# Nanobody mutations against a Thermoplasmatales Rieske domain-containing protein

The target was a Rieske domain-containing protein from Thermoplasmatales.

Target sequence: MTWRKILGIKALENSGNHVSINLGDGKVVFITKQNGKLYGINGICSHLKCILGNVSEDGKHVICPCHNAKFELDTGKMVEPPFIAPQTPMEKYTLETYNLREEGNFIEIEE

Starting nanobody (numbered sequentially, not by an antibody scheme): EVQLVESGGGVVQPGGSLRLSCAASGFTGNIFIMYWYRQAAGIERELIASILLGGYAEYVDSVKGRFTISRDNSENTMYLQMNSLRAEDTGLYYCASPGVEGNIILGGYPKYWGQGTLVTVSS

Computed backbone of the complex, before any changes:
Amino acid sequence: MTWRKILGIKALENSGNHVSINLGDGKVVFITKQNGKLYGINGICSHLKCILGNVSEDGKHVICPCHNAKFELDTGKMVEPPFIAPQTPMEKYTLETYNLREEGNFIEIEE
Amino acid sequence: EVQLVESGGGVVQPGGSLRLSCAASGFTGNIFIMYWYRQAAGIERELIASILLGGYAEYVDSVKGRFTISRDNSENTMYLQMNSLRAEDTGLYYCASPGVEGNIILGGYPKYWGQGTLVTVSS
């Protein structure tokens, strides 16, 4: 397992402690810092590929901007379906999560 | 300056077809993801289709099987082929793309929007 630098800590802070990062190869990670903890989750919503950008007021969920599907930050599980109700069971929409760390002035992702 | 310009809208009878285009300019590098939204009168804009740089596409259920989104990365152009059009497809169609700063993709509502192209489906 290796760690890859993906973002400066100040860039995260300047983005309001949440941001989506293009990792290359069609992958995007949504990064947020909530209550001192870093979260990394697939930044491409599993419903219609919208780029995730908002954390719920409770700091525990990410909300898809297009149809308001809601996912747990720590597990990636969909907990509220999009308002256009999909026919697929919610567990099929689970987003991959990533391990992140702060190292020096950077945030790194475990590959 | 980033610009998105739609074209190809028009008046068509139910069951007909139209092909919309979205020409993008002013972006640095390849555009990671592009969207089609539509707006019927009195309704907020609705995302209907998306396409990633690699060509992976998704659609809302109401257009699946009738609409095909595609892109030509060498021309920075996205297309929406609309077949079997229905009256409820009438609306203003927008292309959109998220803002990008280096490797950051700005989430939330897309930053860049075209002016829209009108599609009217009527007998």

All structures and effects on binding were computed predictions, not measurements.

## Asparagine 103 to tyrosine

The asparagine 103 to tyrosine variant was predicted to bind far worse than the starting design. In the binder's CDR3, Asn103 had packed against target Ile21 and formed a backbone-to-backbone hydrogen bond with target Asn22. The variant had no reliable pose, perhaps because a bulky ring disturbed this pairing.

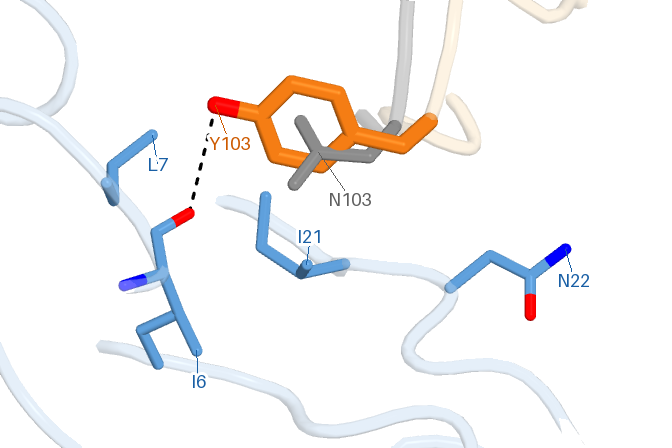
Asparagine 103 to tyrosine near target Ile21 and Asn22, with the old side chain gray, the new one orange and target residues blue. In every panel, a dashed line is a polar contact in that particular model; a bond that most other predictions lack is treated as absent in the text.

## Phenylalanine 32 to glutamine and isoleucine 105 to tyrosine

Changing phenylalanine 32 to glutamine and isoleucine 105 to tyrosine greatly loosened the predicted hold. Phe32 in CDR1 had contacted target Gly26, Val28, Ile44 and Ile51, while Ile105 in CDR3 had paired backbones with target Ser20 and rested against Asn22 and Ile51. Either mutation could have spoiled nonpolar packing, but no dependable complex emerged.

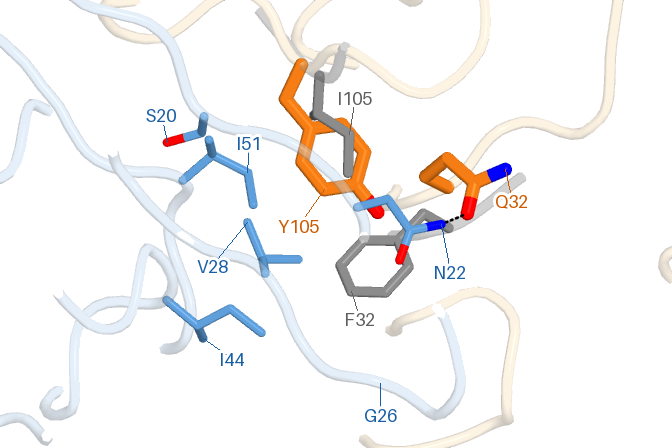
Phenylalanine 32 to glutamine and isoleucine 105 to tyrosine, with target Ser20, Val28, Ile44 and Ile51.

## Serine 50 to tyrosine

For serine 50 to tyrosine, computed binding was far weaker than that of the running best. Ser50 in CDR2 had hydrogen-bonded to the backbone of target Leu48. The variant could not be placed with confidence, suggesting too little room for a ring there.

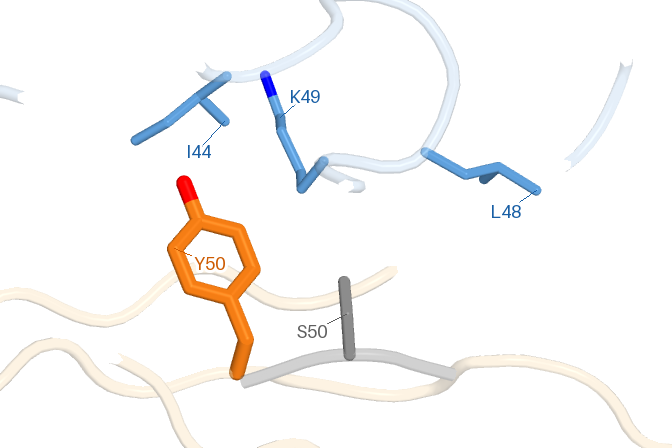
Serine 50 to tyrosine, with target Ile44, Leu48 and Lys49.

## Asparagine 103 to tryptophan

Mutating asparagine 103 to tryptophan greatly weakened the predicted interaction. The pose became uncertain, and with it the contacts to target Ile21 and Asn22. Like tyrosine, tryptophan may have been too large where the two backbones met.

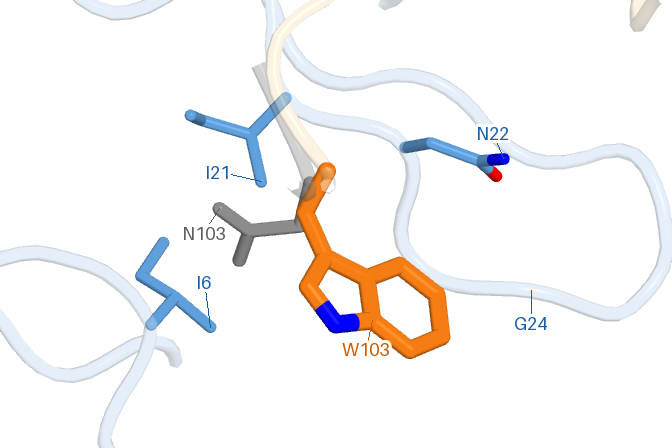
Asparagine 103 to tryptophan, with target Ile6, Ile21 and Asn22.

## Tyrosine 35 to aspartate

With tyrosine 35 to aspartate, the running best remained by far the better predicted binder. Tyr35 in CDR1 had hydrogen-bonded to the backbone of target Lys49 and lain against Cys50. Short, charged aspartate presumably supplied neither the reach nor the packing surface, although no reliable structure showed this.

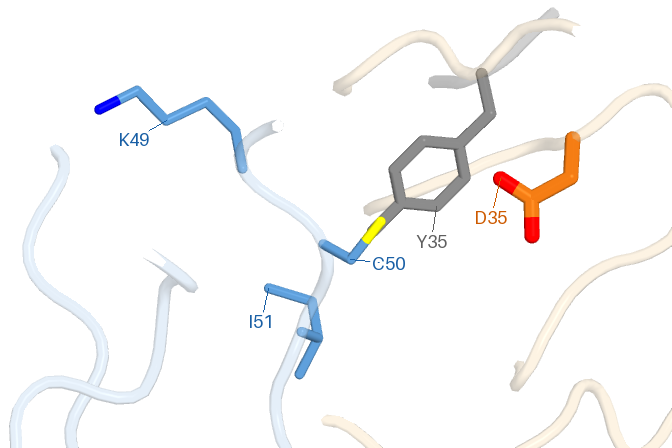
Tyrosine 35 to aspartate, with target Lys49, Cys50 and Ile51.

## Asparagine 30 to arginine and tyrosine 56 to phenylalanine

When asparagine 30 to arginine and tyrosine 56 to phenylalanine were introduced, the modelled complex was about as tight as before. Neither position, in CDR1 and CDR2 respectively, touched the target consistently before or after. The starting design remained the running best.

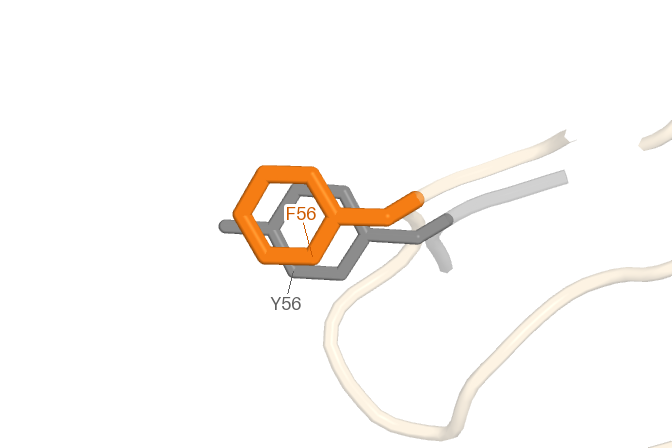
Tyrosine 56 to phenylalanine, with no target residue close enough to draw.

## Tyrosine 35 to methionine

The tyrosine 35 to methionine variant was predicted to bind far worse, and its placement was uncertain. Methionine lacks the ring and hydroxyl of the tyrosine that had engaged target Lys49 and Cys50, so hydrophobicity alone appeared insufficient.

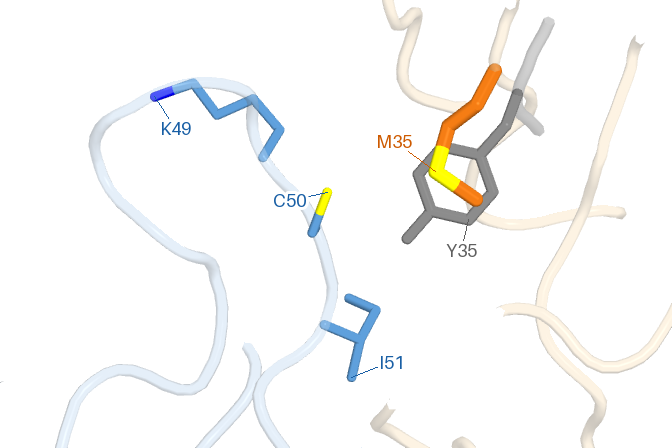
Tyrosine 35 to methionine, with target Lys49, Cys50 and Ile51.

## Phenylalanine 32 to tryptophan and isoleucine 104 to threonine

Changing phenylalanine 32 to tryptophan and isoleucine 104 to threonine made the computed hold much looser and left no trustworthy pose. Tryptophan may have crowded the patch around target Val28 and Ile44. Alternatively, the smaller, more polar threonine may have weakened CDR3 packing against target Val19 and Ile21.

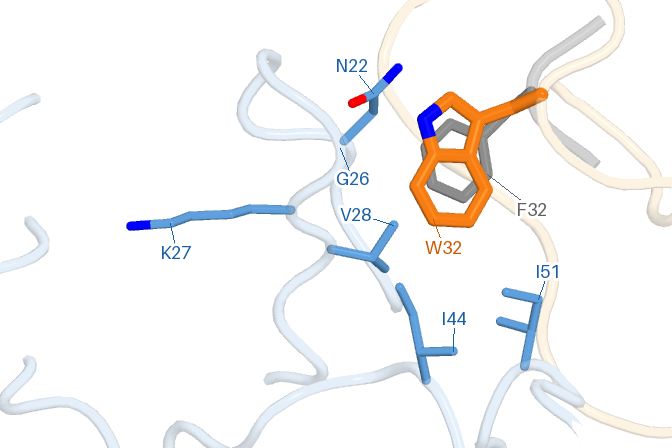
Phenylalanine 32 to tryptophan, with target Gly26, Val28, Ile44 and Ile51.

## Leucine 52 to methionine and glutamate 58 to aspartate

For leucine 52 to methionine with glutamate 58 to aspartate, predicted binding was stronger, and this variant became the running best. In CDR2, Leu52 had made no steady contact, whereas Met52 reached target Gly26, Ile44 and Lys49. Asp58 kept glutamate's packing against target Leu48 and Lys49 and added a salt bridge to Lys49. Binder Pro98 also gained contact with target Ile51. The shorter acid may have positioned its charge better, but the two mutations were not tested separately.

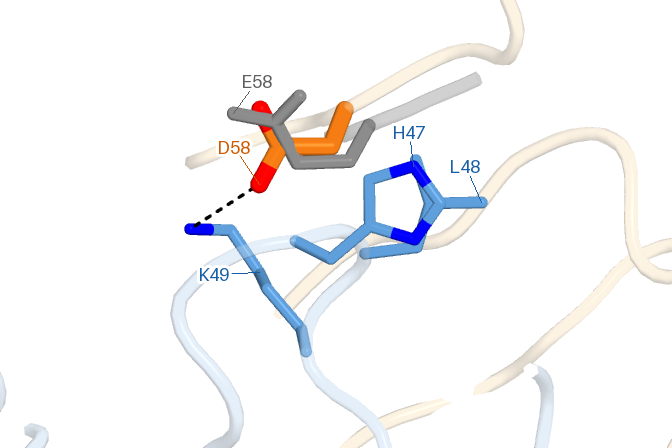
Glutamate 58 to aspartate, with target His47, Leu48 and Lys49.

## Aspartate 58 to lysine and isoleucine 105 to glutamine

Together, aspartate 58 to lysine and isoleucine 105 to glutamine greatly weakened the modelled interaction. Lysine replaced the salt-bridge partner of target Lys49 with a like charge, and glutamine put a polar group where isoleucine had met target Ile51. With the pose unresolved, either remained a plausible cause.

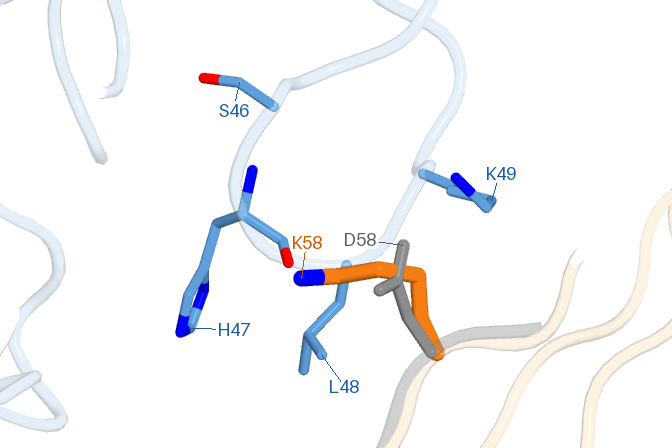
Aspartate 58 to lysine, laid onto the earlier design's pose, with target Leu48 and Lys49.

## Tyrosine 35 to valine and leucine 106 to arginine

With tyrosine 35 to valine and leucine 106 to arginine, the variant was expected to bind far less well than the running best. No convincing complex emerged. Leu106 in CDR3 had only grazed target Ile51, so losing the hydrogen bond from Tyr35 to target Lys49 was a plausible cause, though arginine may have contributed.

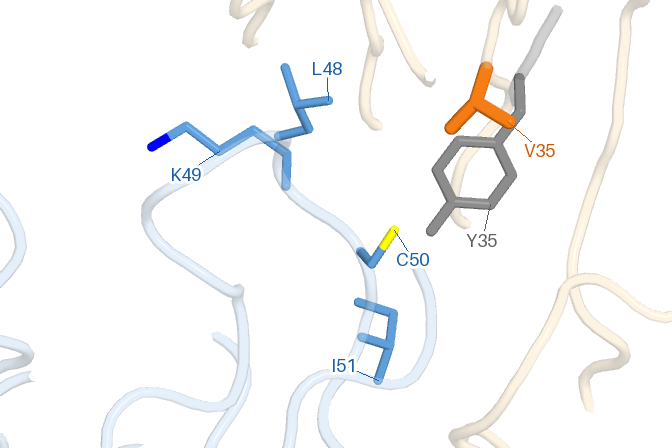
Tyrosine 35 to valine, with target Leu48, Lys49 and Cys50.

## Phenylalanine 32 to leucine

When phenylalanine 32 to leucine was introduced, the predicted complex was tighter, and the mutation was carried forward. Phe32 had contacted target Gly26, Val28 and Ile44, whereas Leu32 retained only Gly26. The contacts did not explain the gain, although a smaller side chain that stayed nonpolar may have fitted more easily.

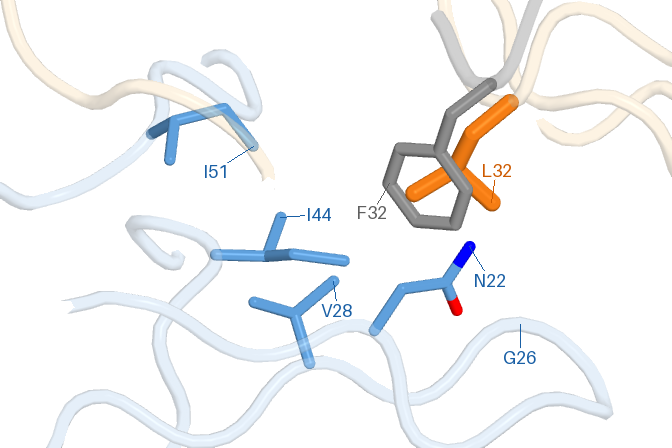
Phenylalanine 32 to leucine, with target Gly26, Val28 and Ile44.

## Isoleucine 33 to leucine and methionine 52 to leucine

The variant combining isoleucine 33 to leucine and methionine 52 to leucine was predicted to bind better and became the running best. In CDR1, Leu33 kept isoleucine's contact with target Lys49 and added Ile51, possibly through its different branching. The restored Leu52 touched target Gly26, Ile44 and Lys49 as Met52 had, so that packing did not require methionine. Neither mutation could be credited alone.

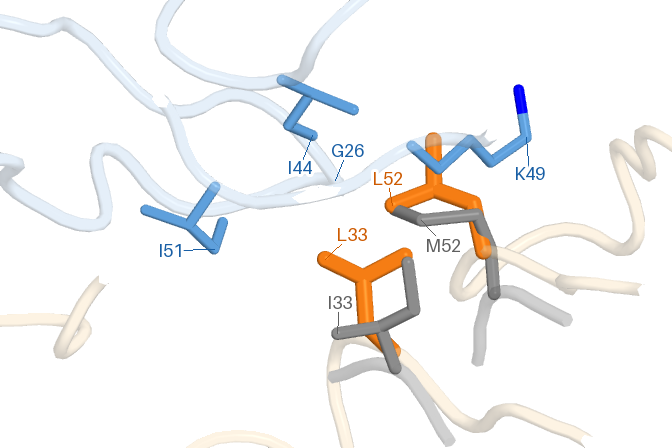
Isoleucine 33 to leucine and methionine 52 to leucine, with target Gly26, Ile44, Lys49 and Ile51.

## Tyrosine 35 to arginine

Mutating tyrosine 35 to arginine sharply weakened the computed interaction. Tyr35 had both packed against target Lys49 and bonded to its backbone, whereas the variant had no well-defined pose. Arginine can donate hydrogen bonds, but its flexibility and positive charge probably suited this site poorly.

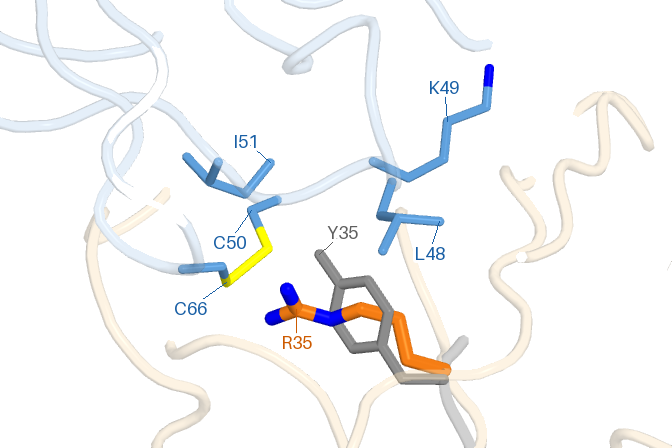
Tyrosine 35 to arginine, with target Lys49, Cys50 and Cys66.

## Tyrosine 56 to glutamate

With tyrosine 56 to glutamate, the running best was roughly matched in predicted binding and was retained. Tyr56 had only brushed target Lys49, while Glu56 packed against it and formed a salt bridge. Binder Asp61 also gained a hydrogen bond to the backbone of target Gln87. These contacts brought no evident benefit, perhaps because desolvating the charges offset them.

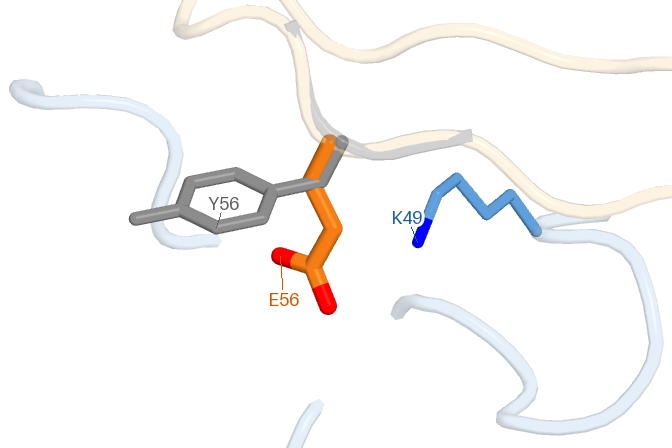
Tyrosine 56 to glutamate, with target Lys49.

## Leucine 32 to phenylalanine and leucine 106 to arginine

Changing leucine 32 to phenylalanine and leucine 106 to arginine left the predicted hold far looser. Phe32 contacted target Val28 instead of Gly26, and Arg106, like leucine, scarcely reached target Ile51. Undoing the earlier gain at binder position 32 probably contributed, but these small shifts did not explain so large a loss.

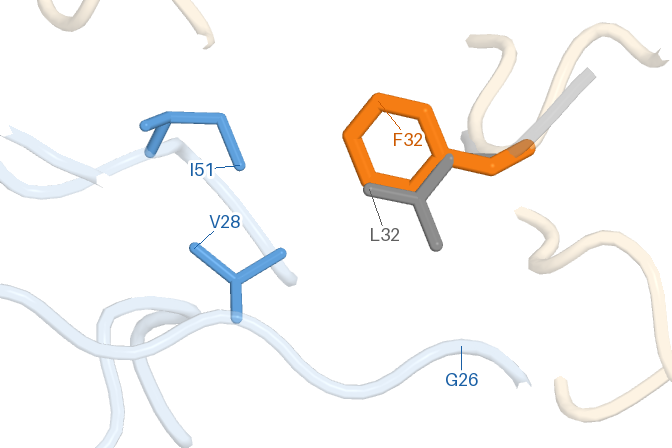
Leucine 32 to phenylalanine, with target Gly26, Val28 and Ile51.

## Tyrosine 35 to histidine and tyrosine 56 to arginine

For tyrosine 35 to histidine with tyrosine 56 to arginine, modelled binding was weaker than that of the running best. His35 lost the hydrogen bond and only skimmed target Leu48 and Lys49, and binder Val60 lost its packing against Leu48. Arg56, like tyrosine, made marginal contact with target Lys49. Histidine's shorter reach or arginine's charge could have been responsible.

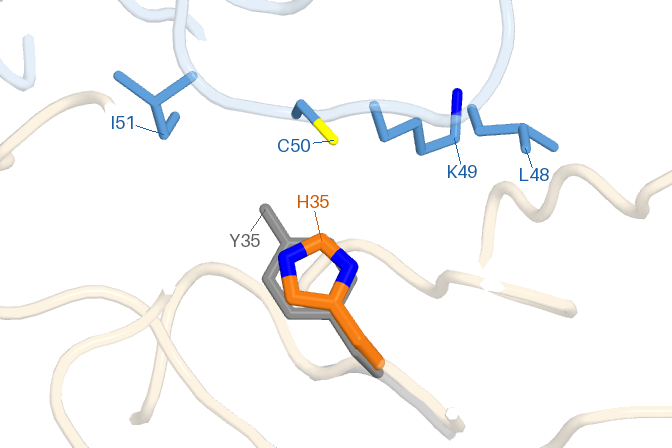
Tyrosine 35 to histidine, with target Leu48, Lys49 and Cys50.

## Final design and target preferences

The overall best design carried phenylalanine 32 to leucine, isoleucine 33 to leucine and glutamate 58 to aspartate. Its interface was confidently modelled, and its predicted binding was far better than that of the starting design.

Final sequence: EVQLVESGGGVVQPGGSLRLSCAASGFTGNILLMYWYRQAAGIERELIASILLGGYADYVDSVKGRFTISRDNSENTMYLQMNSLRAEDTGLYYCASPGVEGNIILGGYPKYWGQGTLVTVSS

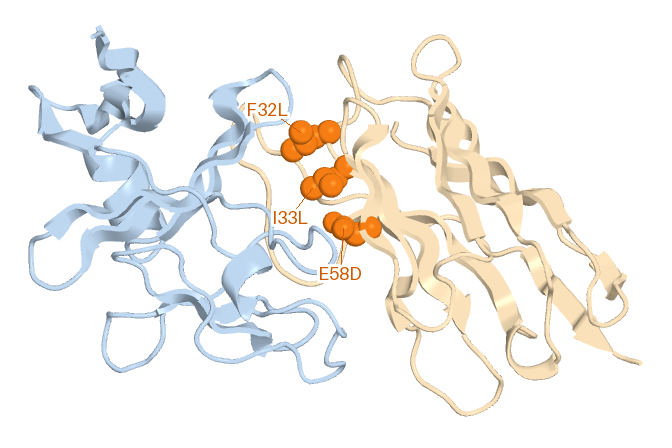
The final complex, with the target pale blue, the binder pale orange and side chains that differ from the start as orange spheres.

The predictions favored a binder that closely fitted the target loop from Leu48 to Ile51. Binder Tyr35 and the small Ser50 hydrogen-bonded to its backbone, and the short, acidic Asp58 paired with target Lys49. Binder Leu33, Leu52, Pro98 and framework Leu47 and Val60 supplied nonpolar packing, while leucine was preferred to phenylalanine at position 32. In CDR3, Asn103 and Ile105 paired backbones with the target strand at Asn22 and Ser20, with aliphatic packing from binder Ile104 and Ile105.

The predictions argued against replacing binder Tyr35 or placing large aromatics at positions 50 and 103. Polar replacements at 32, 104 and 105, tryptophan at 32 and positive charges at 58 and 106 were also disfavored, though only in paired mutations. An extra salt bridge from position 56 offered no predicted advantage.